The target was a TIGR03618 family F420-dependent PPOX class oxidoreductase.

Target sequence: MARGSGSTARAAPSRWSRAGDGTAGGRWGLDPPPDDAAEVMPMTTAPESDHLAEVPEDLRPLLESDAVALVSTLGAGGEPQTTPLWFLWEDGQLRFSLVEGRQKLRNLRRDPRISVVVIDPSDPTWYVELRGRIGPLVEDPALELERKVAEKYRGAHVDVEPPGTVRWATHVVPHKVTGQRGH

Starting minibinder sequence: QRYKIFDPDAKGTQAELEAKFEALLVELHKADNVDEIFAALDKMEKIGVTPELLPALFAKAIHDLG

Predicted starting complex, target first:
Amino acid sequence: MARGSGSTARAAPSRWSRAGDGTAGGRWGLDPPPDDAAEVMPMTTAPESDHLAEVPEDLRPLLESDAVALVSTLGAGGEPQTTPLWFLWEDGQLRFSLVEGRQKLRNLRRDPRISVVVIDPSDPTWYVELRGRIGPLVEDPALELERKVAEKYRGAHVDVEPPGTVRWATHVVPHKVTGQRGH
Amino acid sequence: QRYKIFDPDAKGTQAELEAKFEALLVELHKADNVDEIFAALDKMEKIGVTPELLPALFAKAIHDLG
């Protein structure tokens, strides 16, 4: 006589993670890209007295897509922390809305150095990397940047910030940009 | 402007549901790990937050985490 008292306490976590269900690039083209320019372009650095770098035009569509950034910051003693982060590409800047109270924000206040990579989820040969520093942290009490970021990734403006939420706007000031155009 | 936050069958007045949702948003905002995020989202589901909204809240909490 069997007695089952094992009940599943909760649903599988995957039911909460169903954003981005339509992956179009399931088939790799094995032909080389029609143009080898992506192989040729390691990102240039500015002259020695000015290390500002620009994102090449052929990589900018990736930053305008809904691909997610992987962002590295430096903790105490130089320990790297890497986390995914939503971003906005606007006015030639890669911008972040950073919520108050997180380790990555404490890291950036201490050490403004940052590394960012964005990889196309359907074509992992298409990526851009920015290395540099953040610009000024500017408080965004109206949550204007967060609203734009959420609209980019959510497709609608959703006001789900609890009252009293403090967010800071910043951007990457890159001294080096690397990347590869995908096929 | 207003997307649907709650299922039509959610129990309570709109004001009661919004107050509960706001408290759960605070709980979600304070979460330090994925298990705490799931706990807040499970409570949101139980008060009738639509399944359409929950994945977006999860993604946002993950990208604010750390």

All structures and binding outcomes described here were predicted computationally, and none was measured.

## Mutant 1: Y3I, L25V, V26I

Together, Y3I, L25V and V26I were expected to leave binding about as it was. The binder's loop residue I3 kept the tyrosine's contact with target V158 and added A156. In helix 1, V25 touched target P162 as well as V160, and I26 stayed against P162. These hydrophobic exchanges seemed tolerated, and the starting design remained the baseline.

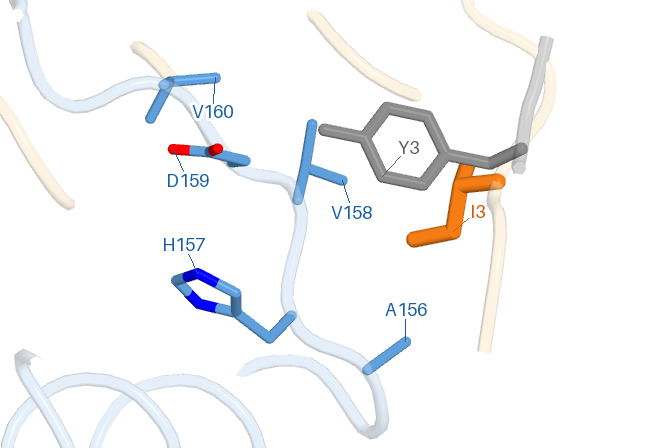
Y3I beside target A156 and V158, with the old side chain gray, the new one orange and target residues blue. In every panel, a dashed line is a polar contact in that particular model; some don't hold up in repeat predictions, and the text doesn't count them.

## Mutant 2: E22Y, E45Y, D64T

The binder was modified through E22Y, E45Y and D64T, and its predicted affinity fell. E22 had rested on target P163, while E45 and D64 had formed salt bridges with target R15 and R167, respectively. Losing those charge pairs may have mattered, but the mutant could not be placed reliably on the target.

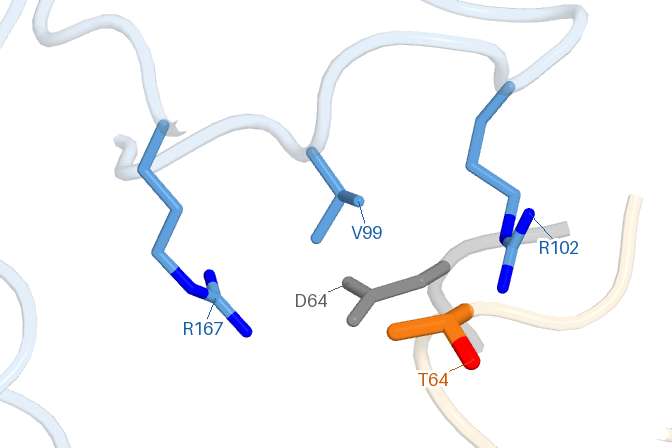
D64T with target V99, R102 and R167.

## Mutant 3: L25R, V26I, L65F

Consider L25R, V26I and L65F. Relative to the baseline, computed affinity was lowered, and the binding geometry became uncertain. L25 had lain against target V160, and the backbone of L65 had hydrogen-bonded to target K104. A charged arginine plausibly suited the valine poorly, although its effect was not isolated.

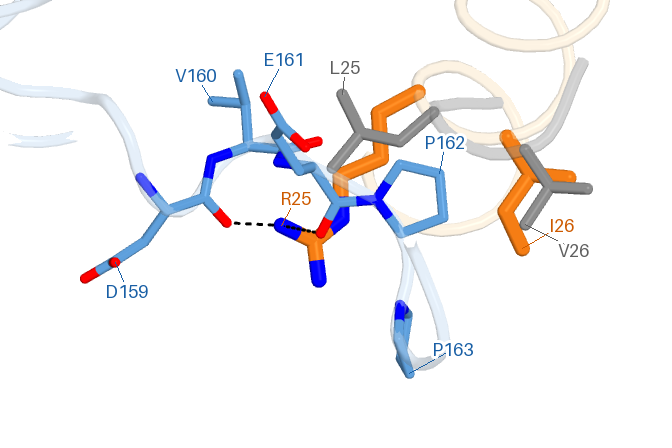
L25R and V26I alongside target residues D159 to P163.

## Mutant 4: D64S

Were the binder to take on D64S, the predicted result would be weaker binding. In helix 3, D64 had touched target V99, bonded to R102 through its backbone and paired with R167. No dependable complex emerged, but a short, neutral serine could not have preserved the salt bridge, suggesting that the carboxylate mattered.

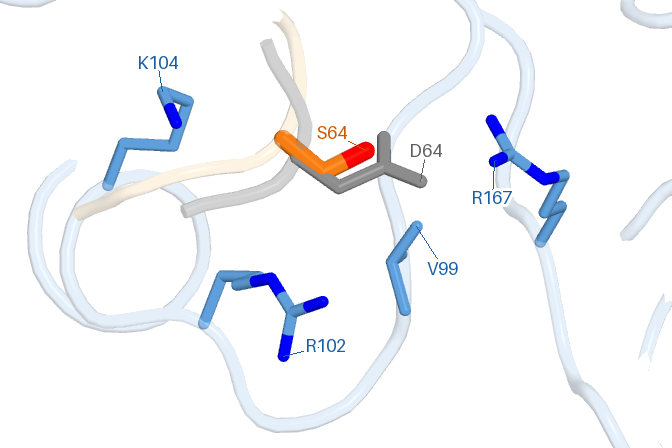
D64S with target V99, R102, K104 and R167.

## Mutant 5: F21S, E52R, K60Y

F21S, E52R and K60Y were expected to weaken binding greatly. F21 and E52 had only grazed the target, whereas K60, in helix 3, had lain against target W86 and V160 and formed salt bridges with E146 and E161. Removing the lysine was thus the likeliest cause, though no trustworthy arrangement was available to confirm it.

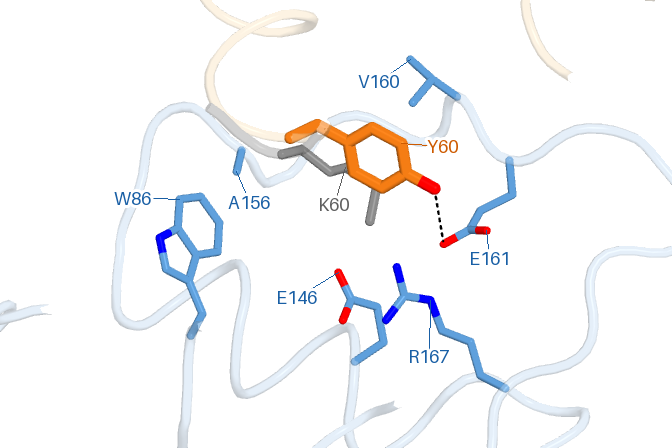
K60Y among target W86, E146, V160 and E161.

## Mutant 6: L25F

With L25F as the only modification, modelled affinity fell. Leucine had fitted against target V160, and valine had been tolerated at this helix 1 position in mutant 1. The mutant's placement was unresolved, but the rigid aromatic ring may have been too bulky.

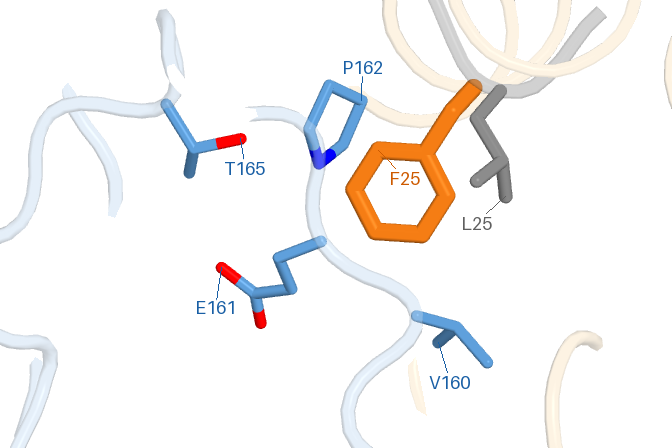
L25F near target V160, E161, P162 and T165.

## Mutant 7: A56D

Consider A56D, which raised predicted affinity above the baseline. In helix 3, alanine had simply touched target R154. As the binder shifted, aspartate formed a salt bridge with that arginine and both contacted and hydrogen-bonded to target H157, while the backbone of binder G66 gained a hydrogen bond to target K104. The carboxylate apparently supplied polar partnerships that a methyl group could not. A56D was carried forward into the baseline.

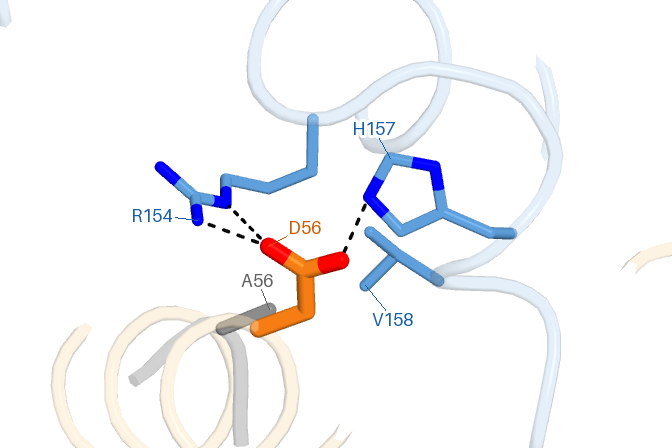
A56D with target R154, H157 and V158.

## Mutant 8: A59D, L65I, G66W

Adding A59D, L65I and G66W would, by prediction, cost binding strength. D59 kept alanine's contact with target W86 and paired with R154, but I65 lost a backbone hydrogen bond to target K104. The terminal W66 reached target T83 and P84 while giving up glycine's bonds to Q81 and Q103. Disturbing the binder's end may have outweighed the new salt bridge.

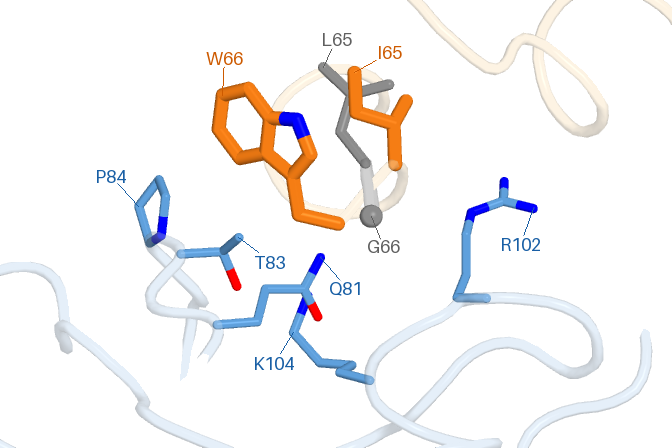
G66W and L65I with target Q81, T83, P84, R102 and K104.

## Mutant 9: E22M, H29F, L54E

E22M, H29F and L54E were expected to weaken binding. M22 still met target P163, F29 added target V160 to the histidine's contacts, and position 54 had no persistent partner before or after. The repositioned binder gained interactions with target R102, but D56 no longer nestled against target H157 and G66 lost a bond to target K104. These mixed changes identified no single cause.

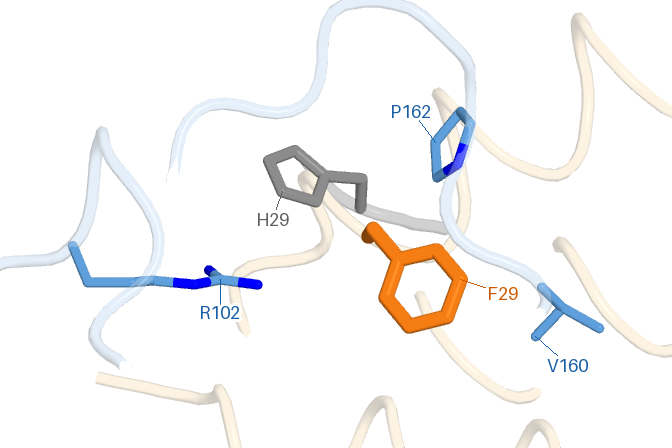
H29F with target R102, V160 and P162, the old binder superimposed on the new pose.

## Mutant 10: H63E

The binder was altered through H63E, and its computed affinity fell steeply. In the baseline, this helix 3 histidine lay against target W86. No convincing bound structure was obtained, but exchanging a ring for a carboxylate probably placed charge against a largely nonpolar surface.

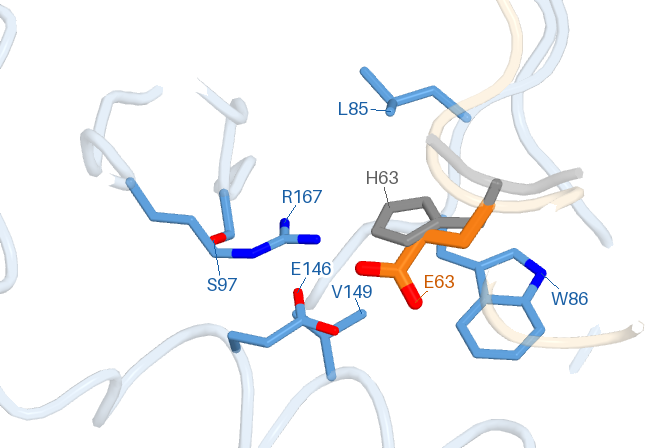
H63E with target L85, W86, E146 and V149.

## Mutant 11: D42E, E45R, F58Y

Consider D42E, E45R and F58Y. Predicted affinity was neither appreciably raised nor lowered. None of these positions in helices 2 and 3 engaged the target consistently in either baseline or mutant. The starting salt bridge from E45 to target R15 was already absent, which may explain why charge reversal was tolerated.

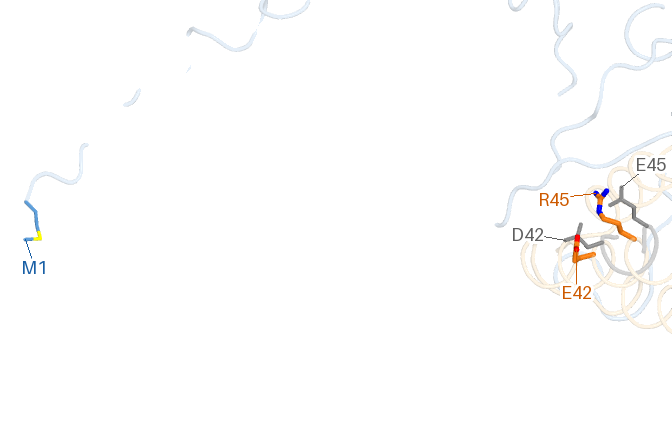
E45R and D42E with target M1.

## Mutant 12: F38S, E45R, F58W

Were the binder to acquire F38S, E45R and F58W, little change in binding would be expected. F38, in helix 2, had touched target W16 in the starting design but no longer did so steadily in the baseline. The replacements also found no lasting partners, consistent with the indifference to their size and charge.

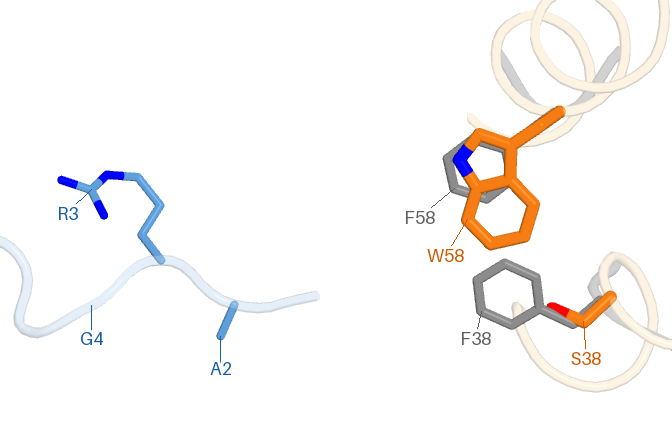
F38S and F58W with target A2, R3 and G4.

## Mutant 13: H29Y

H29Y was expected to leave binding essentially unchanged. In helix 1, tyrosine retained the contact with target P162 and the backbone bond to R102, and also reached V99 and T165. These gains were perhaps offset as binder D56 eased away from target H157 and G66 lost a bond to target K104.

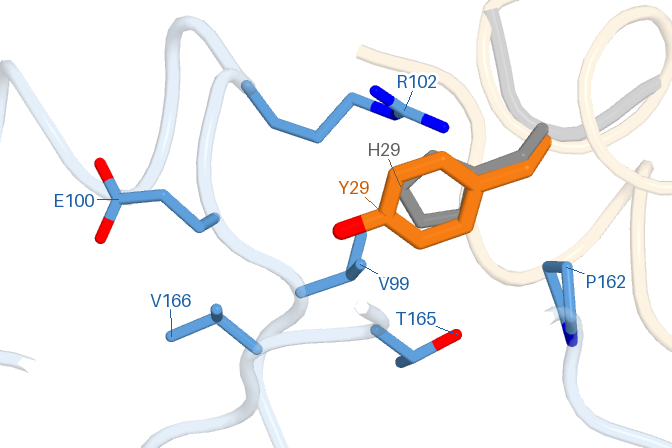
H29Y with target V99, R102, P162 and T165, the old binder superimposed on the new pose.

## Mutant 14: L41I

When the binder was modified through L41I, its modelled affinity held steady. Neither isomer made sustained contact with the target from helix 2. Binder D56 again lost its packing against target H157, suggesting that this contact alone was not decisive.

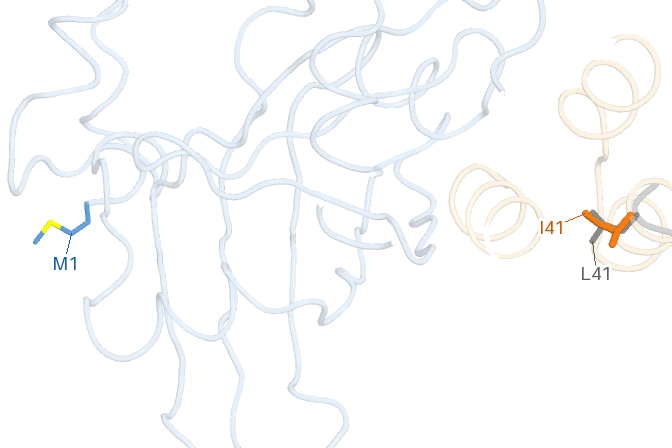
L41I with target M1.

## Mutant 15: K30Q

Consider K30Q, which left computed affinity near the baseline. Neither lysine nor glutamine had a regular target partner at this helix 1 position, so the charge appeared dispensable. Elsewhere, binder H29 gained contact with target V99 while D56 ceased to lie against target H157.

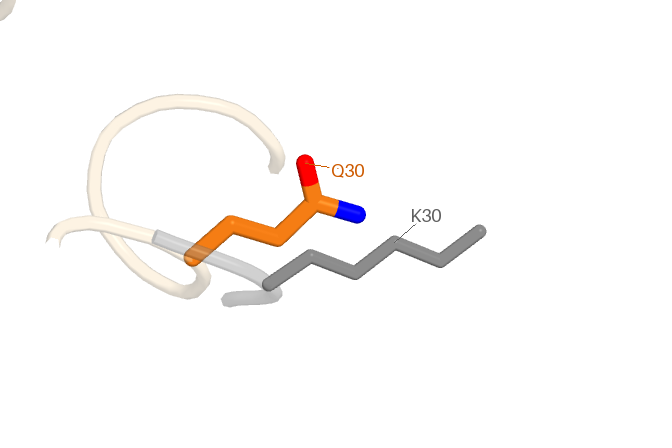
K30Q, with no target residue near enough to be drawn.

## Mutant 16: A59D, H63F, L65I

Were the binder to take on A59D, H63F and L65I, the predicted result would be a large improvement in binding. D59 traded alanine's contact with target W86 for a salt bridge to R154. Where the baseline histidine had touched only target W86, F63 lay against V68, P84 and W86 and formed a backbone-to-backbone hydrogen bond with the tryptophan. I65 lost the bond to target K104 and only skimmed the surface. In the shifted complex, binder H29 gained target V99 and E161 as partners, while D64 relinquished V99 and R102.

Phenylalanine plausibly suited the nonpolar patch better than histidine. However, mutant 8, which shared A59D and L65I, also carried G66W, so the comparison did not isolate H63F. All three substitutions joined the baseline.

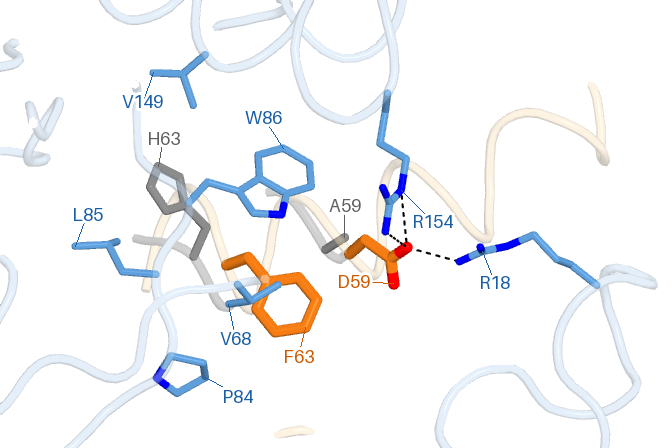
H63F and A59D with target V68, P84, W86 and R154.

## Mutant 17: A31V, L53A, K60L

A31V, L53A and K60L were expected to weaken binding severely. The loop residue V31 preserved a backbone bond to target R102, but A53 lost leucine's contact with target H157. L60 retained only target V160, forfeiting W86, V158 and the salt bridges to E146 and E161. As in mutant 5, the lysine's charge seemed important, although it was never changed alone.

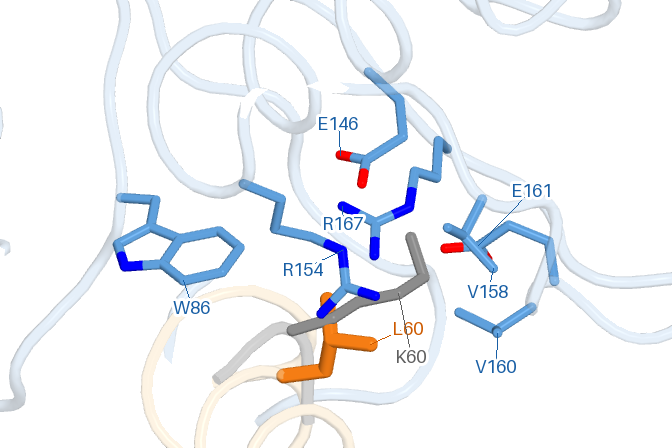
K60L among target W86, E146, V158, V160 and E161.

## Mutant 18: D64K

The binder was changed through D64K, and its predicted affinity dropped sharply, leaving no well-defined complex. D64 had touched target W86 and paired with R167, despite lying near the acidic E146 and E161. Lysine might have complemented those acids, but the result, like that of D64S, implied that pairing with the arginine mattered more.

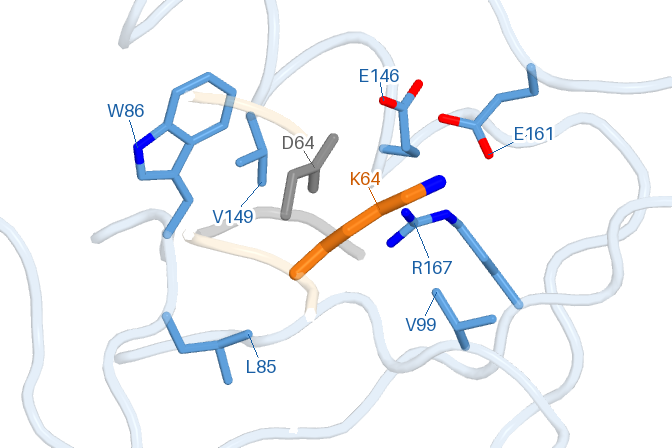
D64K with target W86, E146, E161 and R167.

## The preferred design and the target's requirements

Mutant 16, carrying A56D, A59D, H63F and L65I, was the best design overall, with a confidently modelled interface and far better predicted binding than the start.

Final sequence: QRYKIFDPDAKGTQAELEAKFEALLVELHKADNVDEIFAALDKMEKIGVTPELLPDLFDKAIFDIG

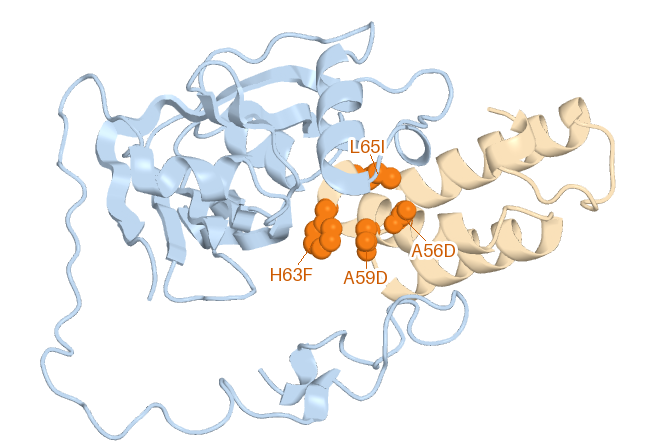
The final complex, with the target pale blue, the binder pale orange and side chains differing from the start as orange spheres.

The predictions favored an interface carried by binder helix 3: aspartate at 56, and possibly 59, facing target R154; lysine at 60 pairing with target E146 and E161; a nonpolar aromatic ring at 63 against target V68, P84 and W86; and aspartate at 64 opposite target R167. Helix 1 supported these with moderately sized aliphatic residues at 25 and 26 along target V160 and P162.

They disfavored an aromatic or possibly charged residue at binder position 25, an acid at 63, and neutralizing or reversing the charge at 64. On the weaker evidence of combined substitutions, they also argued against replacing the binder's K60 or placing tryptophan at 66.